Side-chain swaps in a nanobody against 3-hydroxyacyl-ACP dehydratase

The target was 3-hydroxyacyl-ACP dehydratase, an enzyme of fatty acid synthesis, from an unclassified Flavobacteriales bacterium. The site spanned its N-terminal loop, a neighbouring strand, and a helix with the loop that follows it.

Target sequence: MLINDFFTISDVNNEEGTIEAKIQLNASHQIFEGHFPENPITPGVVQIQIVKEIIESVLERTCLLKEMGRCKFMAILNPNENKEINIVLKHSIEDDILKISAQGSSIDKSVTFFKFNAKYA

Starting nanobody: QVQLVESGGGLVQSGDSLRLSCTASGRTLSAYVMGWYRQAPGKRRELVADIRITKRTNYADSVKGRFTISRDNTKDTVYLQMNSLKPEDTAVYYCNAHYPPRGEEYWGKGTQVTVSS

Here is the predicted structure of the unmutated complex.
């Protein structure tokens, strides 16, 4: 579990089907062992897991990934360069399936790190 | 090892205020639903108030307008401000931390609040 270990939620709301979160990243986390100290790279699978854990924490339920749409990692997420990032999750339920549209960006929104769509049971 | 330690209980007169504190140790609980429960003699433990990661709160009807829950995640502490106390508020107050996605739950040992008439 990455929450409160790799990342913390510094601010979050859930309004009208949209979760908006600011998260702090732990650049000293053991997942970066073997990286160059000045240039850690957050793996794409870690970014996907962060989204899942935010959804679970805010919606107060377990989420089992059933489908993932096209995942785009559009810029490298280096926690030394971006210690805090924005995550925006649009969510709805259709036929008991939770649909998520996820985007992660720099705080000033000048850089998009990832975008993807997913369905959870 | 996670521990929740309550403080701030005591004996007060009707109409007085008290502030309960509950501090977590052993791990960070910032993503948890934090709450206060109470149990009077001969009664079931009941929810008093809880507060979520989004800072949304719930209160028992019997305490609405008199009690306020808040949290400070930098100190791993949840507070219960209890105003306009009544003899009916006499109970042991328990701190609770609950993480619904994993079913993890922790309880404090409780702090006594006694409100004399």
């Amino acid at each position: 579990m990455l929450i409160n270990d790799f990342f913390t939620i510094s601010d979050v709301n859930n309004e009208e089907g949209t979760i908006e979160a600011k998260i702090q990243l732990n650049a000293s986390h053991q997942i970066f062992e073997g990286h160059f100290p000045e240039n850690p790279i957050t793996p794409g699978v870690v970014q996907i897991q962060i989204v899942k854990e935010i959804i679970e924490s805010v919606l107060e339920r377990t989420c089992l990934l059933k489908e993932m749409g096209r995942c785009k990692f559009m810029a490298i997420l280096n926690p030394n360069e971006n210690k805090e990032i924005n995550i925006v999750l649009k969510h709805s339920i259709e036929d008991d399936i939770l649909k998520i549209s996820a985007q992660g960006s720099s705080i000033d929104k000048s850089v998009t790190f990832f975008k993807f769509n997913a369905k959870y049971a | 090892q996670v521990q929740l330690v309550e403080s701030g209980g005591g004996l007060v007169q009707s109409g007085d205020s008290l502030r309960l504190s509950c501090t977590a140790s052993g791990r960070t609980l910032s993503a948890y639903v934090m709450g206060w429960y109470r149990q009077a003699p001969g009664k079931r433990r009941e929810l008093v108030a809880d507060i979520r990661i989004t800072k949304r709160t719930n209160y028992a009807d019997s305490v609405k307008g008199r009690f306020t829950i808040s949290r400070d995640n930098t100190k791993d502490t949840v507070y219960l401000q209890m105003n306009s106390l009544k003899p009916e508020d006499t109970a042991v107050y328990y701190c609770n931390a609950h993480y619904p996605p994993r079913g993890e739950e922790y309880w404090g040992k409780g702090t006594q609040v006694t409100v004399s008439s």

All structures and outcomes here were computed, and none was measured. Numbering is sequential along each chain, not by an antibody scheme. Each candidate was compared with the parent sequence, the best design up to that point.

The first swap, R52Y, replaced a CDR2 arginine that formed a salt bridge with the target's Glu60. This candidate was predicted to bind far more weakly than the parent sequence. It had no reliable pose, though losing the positive charge was a plausible cause.

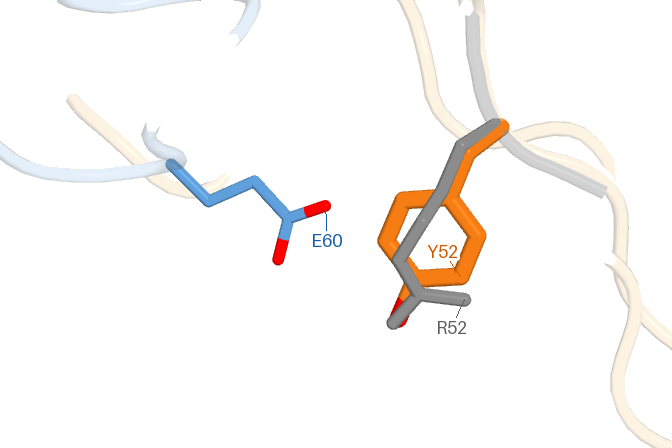
R52Y beside the target's Glu60, with the old side chain gray, the new one orange and target residues blue. Each close-up shows one of several predicted models, with close polar atoms joined by dashes; the discussion ignores those that don't recur across predictions.

In CDR1, S30Y replaced a serine hydrogen-bonded to the target's Asn4. With it, the modelled complex seemed more loosely bound. Tyrosine lay against the target's Thr8, but the ring apparently made a poor substitute for a small polar group.

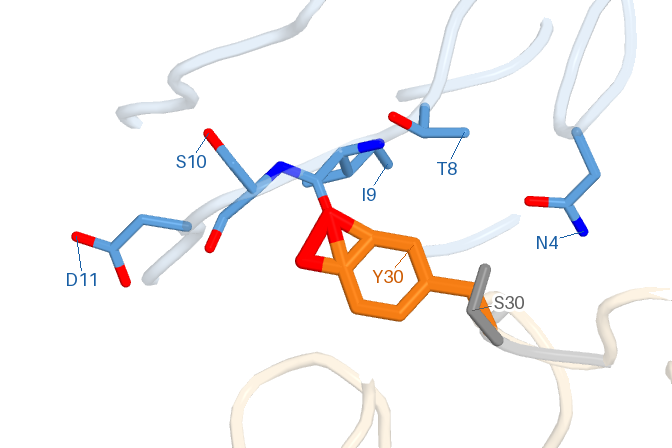
S30Y with the target's Asn4, Thr8 and Ile9.

R102P removed a CDR3 arginine that paired with the target's Glu56 while lying near its like-charged Lys52. Predicted affinity was far lower. No dependable pose emerged; proline's restricted backbone may have distorted the loop.

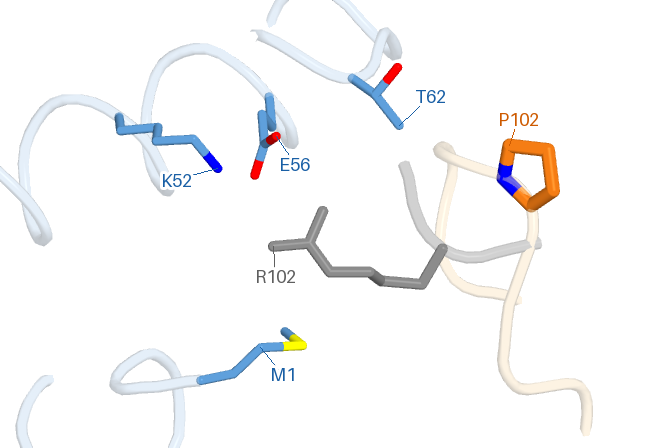
R102P with the target's Met1, Lys52 and Glu56.

R52K exchanged the arginine facing the target's Glu60 for lysine. Following this swap, the nanobody was expected to bind about as strongly as before. Lysine preserved the salt bridge, suggesting that charge mattered more than shape here. The parent sequence was kept.

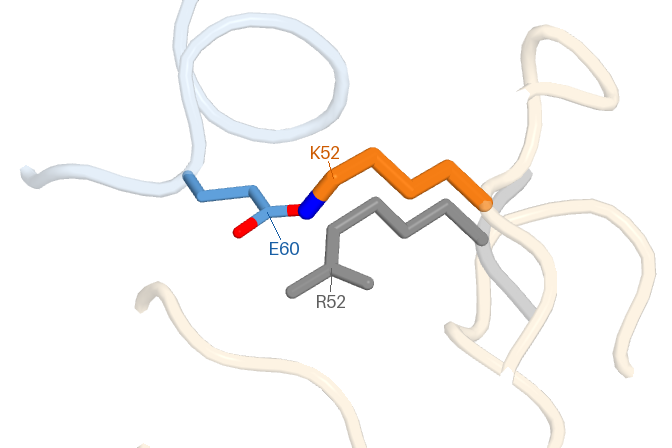
R52K opposite the target's Glu60.

R102T put threonine in place of the arginine near the target's Glu56 and Lys52. This candidate's predicted binding roughly matched that of the parent sequence, which stayed in place. Threonine only grazed the target's Met1. The salt bridge thus seemed dispensable, perhaps offset by repulsion from Lys52, which pointed to the backbone as proline's problem.

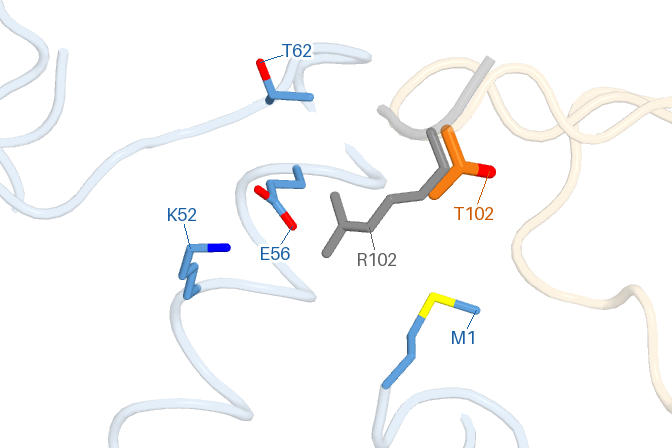
R102T near the target's Met1, Lys52 and Glu56.

T54S trimmed a methyl group from a CDR2 threonine resting on the target's Val12 and Asn13. The modelled complex seemed looser. Serine scarcely reached Val12, so the methyl probably supplied useful packing.

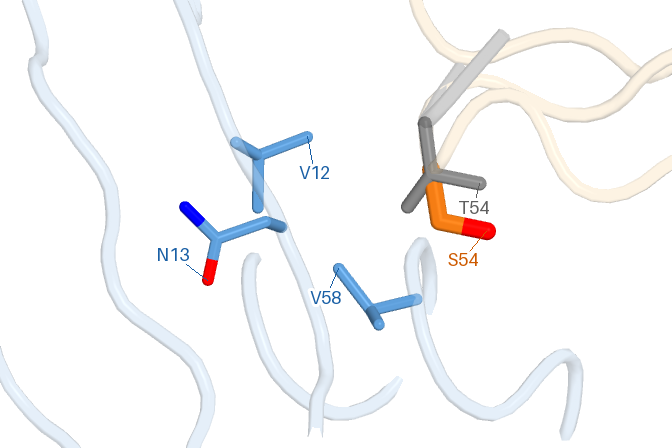
T54S beside the target's Val12 and Asn13.

T28H changed a CDR1 threonine that touched the target's Asn4 and hydrogen-bonded to it through the backbone. Predicted affinity rose. Histidine kept those contacts and reached the target's Thr8, while the nanobody's Ser30 gained hydrogen bonds to Asn4 and the target's Ile9 backbone. Either change could have helped. T28H entered the parent sequence.

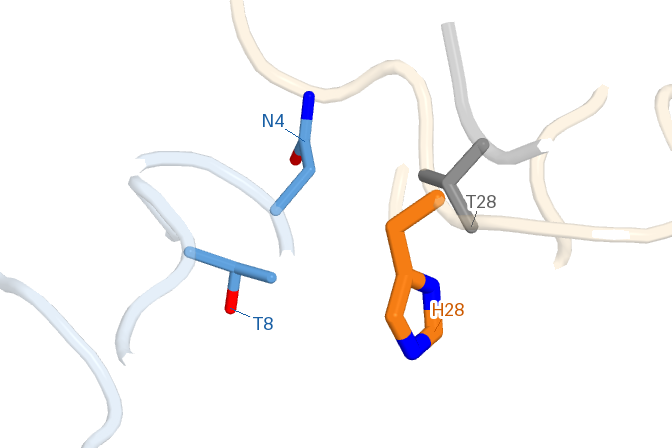
T28H with the target's Asn4 and Thr8.

P100I replaced a CDR3 proline lying against the target's Glu60. Afterwards, the nanobody was expected to bind as strongly as before. Isoleucine covered the same residue, suggesting that either nonpolar side chain would serve. The swap was not kept.

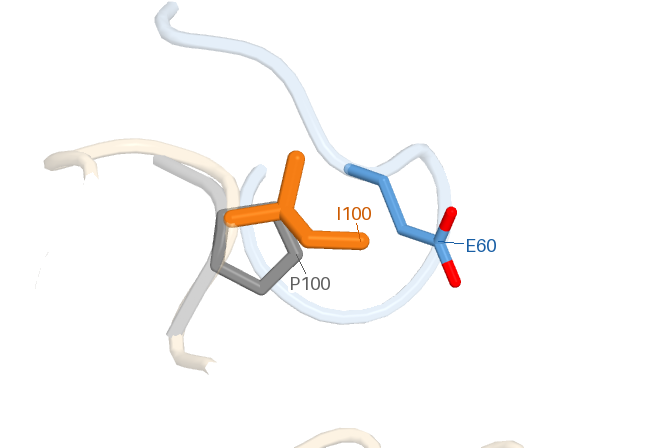
P100I against the target's Glu60.

T54S was then applied to the His28 parent sequence, again shortening the threonine on the target's Val12 and Asn13. This candidate was predicted to bind more weakly. Serine once more made only marginal contact with Val12, supporting a role for the methyl.

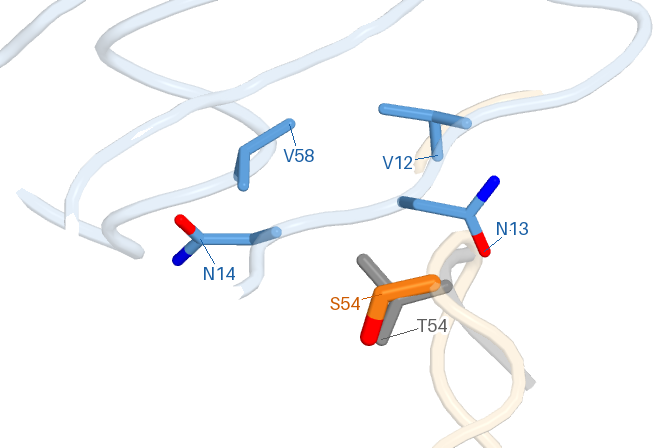
T54S with the target's Val12, Asn13 and Asn14.

P101S replaced a CDR3 proline nestled against the target's Glu56, Glu60 and Arg61. The modelled complex seemed much more loosely bound. Serine touched only Arg61, and the nanobody's Tyr99 stopped packing against the target's Ser57. The ring probably both filled space and braced the loop.

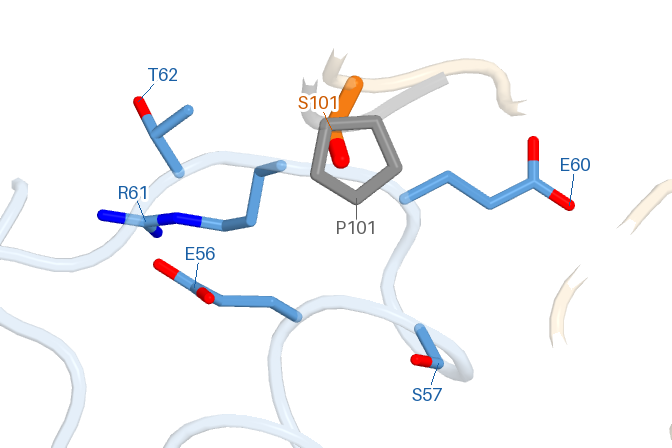
P101S among the target's Glu56, Ser57, Glu60 and Arg61.

H28P replaced the histidine that touched the target's Asn4 and Thr8 and made a backbone hydrogen bond to Asn4. Computed affinity was higher. Proline kept the packing, although this model lacked that bond and those from the nanobody's Ser30 to Asn4. The nanobody's Ile53 shifted from the target's Ile9 toward Ser57 and Val58. That shift had also appeared in neutral candidates, so a stiffer CDR1 seemed a likelier explanation. Pro28 was carried forward.

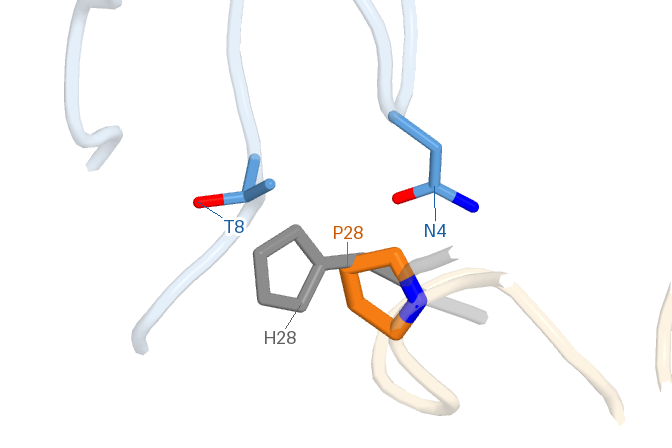
H28P beside the target's Asn4 and Thr8.

S30D replaced the serine that now hydrogen-bonded to the backbone of the target's Ile9. Following this swap, the nanobody was expected to bind more weakly. Aspartate kept that bond and touched the target's Thr8, so the contacts did not explain the decline. Partly burying a charge may have been costly.

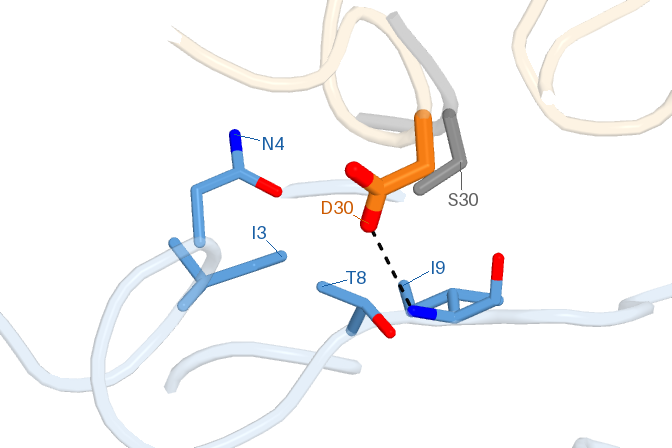
S30D with the target's Asn4, Thr8 and Ile9.

V33N changed a CDR1 valine that only brushed the target's Glu60. This candidate was predicted to bind more weakly than the parent sequence. Asparagine gained a hydrogen bond to Glu60, which perhaps failed to repay the cost of stripping water from its amide.

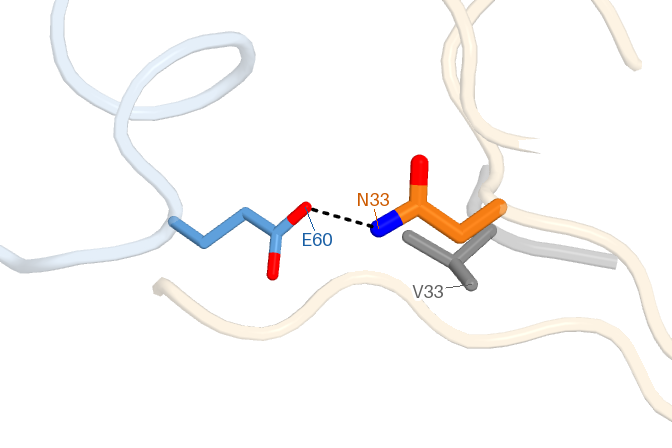
V33N near the target's Glu60.

A31M lengthened a CDR1 alanine resting on the target's Ile3. With it, the modelled complex seemed more tightly bound. Methionine touched both Ile3 and Asn4, its flexible nonpolar chain probably covering surface that alanine could not reach. A31M joined the parent sequence.

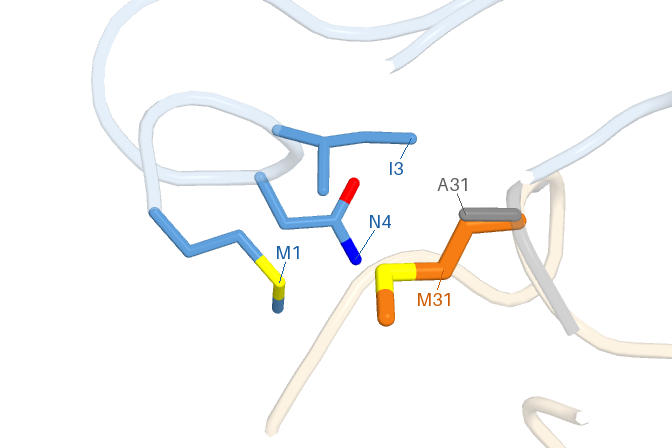
A31M with the target's Met1, Ile3 and Asn4.

I53P replaced a CDR2 isoleucine seated against the target's Val12, Ser57 and Val58. Predicted affinity fell steeply. Proline kept only a glancing contact with Val12, and contacts in both other binding loops rearranged. It probably left this largely hydrophobic patch unfilled and may also have bent CDR2.

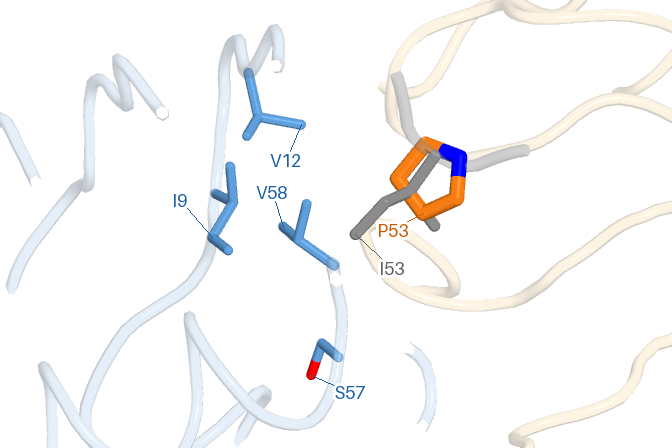
I53P with the target's Val12, Ser57 and Val58.

P101R put arginine in place of the proline touching the target's Glu56, Glu60 and Arg61. Afterwards, the nanobody was expected to bind far more weakly. Arginine formed a salt bridge with Glu56 and reached Thr62, but left Glu60. The nanobody's Tyr99 and Thr54 also lost their packing on the target's Ser57 and Val12, respectively. As with serine, proline's shape and rigidity seemed hard to replace.

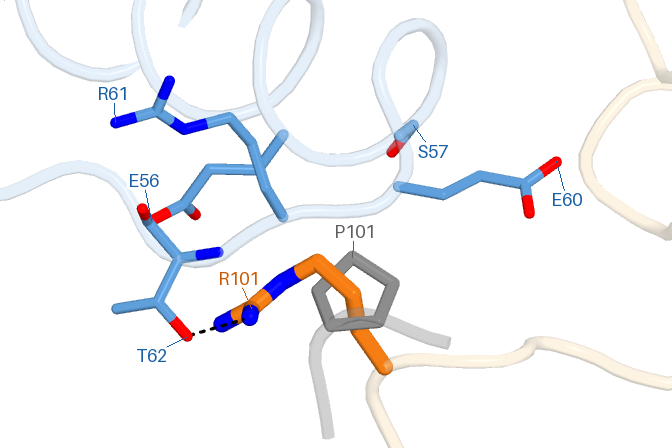
P101R among the target's Glu56, Glu60, Arg61 and Thr62.

S30N introduced an amide in place of the serine bonded to the target's Ile9 backbone. This candidate was predicted to bind about as strongly as the parent sequence and was not kept. Asparagine retained that bond and added one to the target's Asn4. Being similar in size to aspartate, it suggested that charge had been the trouble in S30D.

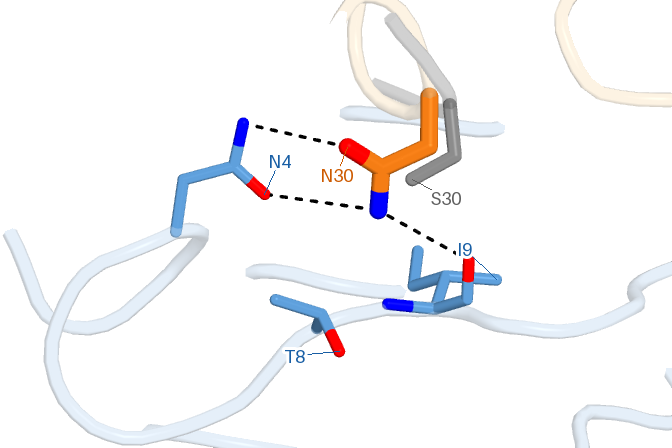
S30N with the target's Asn4, Thr8 and Ile9.

The best design overall carried T28P, reached by way of histidine, and A31M. It was predicted to bind far more strongly than the starting nanobody, with a confidently modelled interface.

Final nanobody: QVQLVESGGGLVQSGDSLRLSCTASGRPLSMYVMGWYRQAPGKRRELVADIRITKRTNYADSVKGRFTISRDNTKDTVYLQMNSLKPEDTAVYYCNAHYPPRGEEYWGKGTQVTVSS

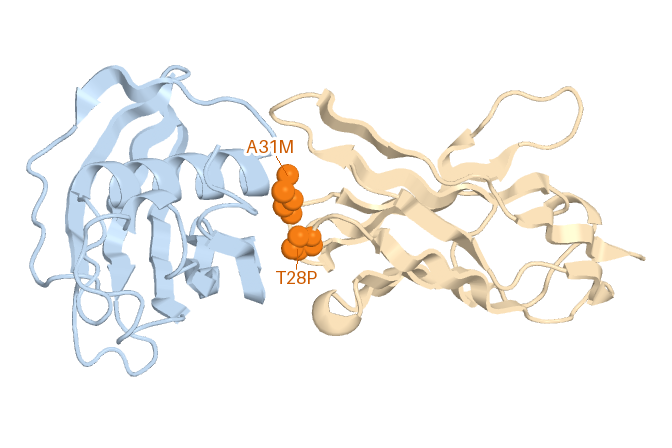
The final complex, with the target pale blue, the nanobody pale orange and the side chains changed from the start as orange spheres.

Against the target's N-terminal loop and strand, the predictions favored proline at nanobody position 28 beside Asn4, methionine at 31 over Ile3 and Asn4, and a small, neutral hydrogen-bonding residue at 30 facing the Ile9 backbone. In CDR2, they favored a positive charge at 52 for the target's Glu60, isoleucine at 53 against Val12, Ser57 and Val58, and threonine at 54 on Val12 and Asn13. In CDR3, they favored proline at 101 against the target's Glu56, Glu60 and Arg61. The nanobody's Tyr99, never varied, also contributed contacts with the target's Met1 and Ser57, while position 100 tolerated isoleucine and 102 tolerated threonine.

The predictions argued against bulk or negative charge at nanobody position 30, asparagine at 33, tyrosine at 52, serine at 54, proline at 53 or 102, and serine or arginine at 101. Overall, they favored close packing and well-placed rigidity, and an added hydrogen bond or salt bridge did not by itself assure a gain.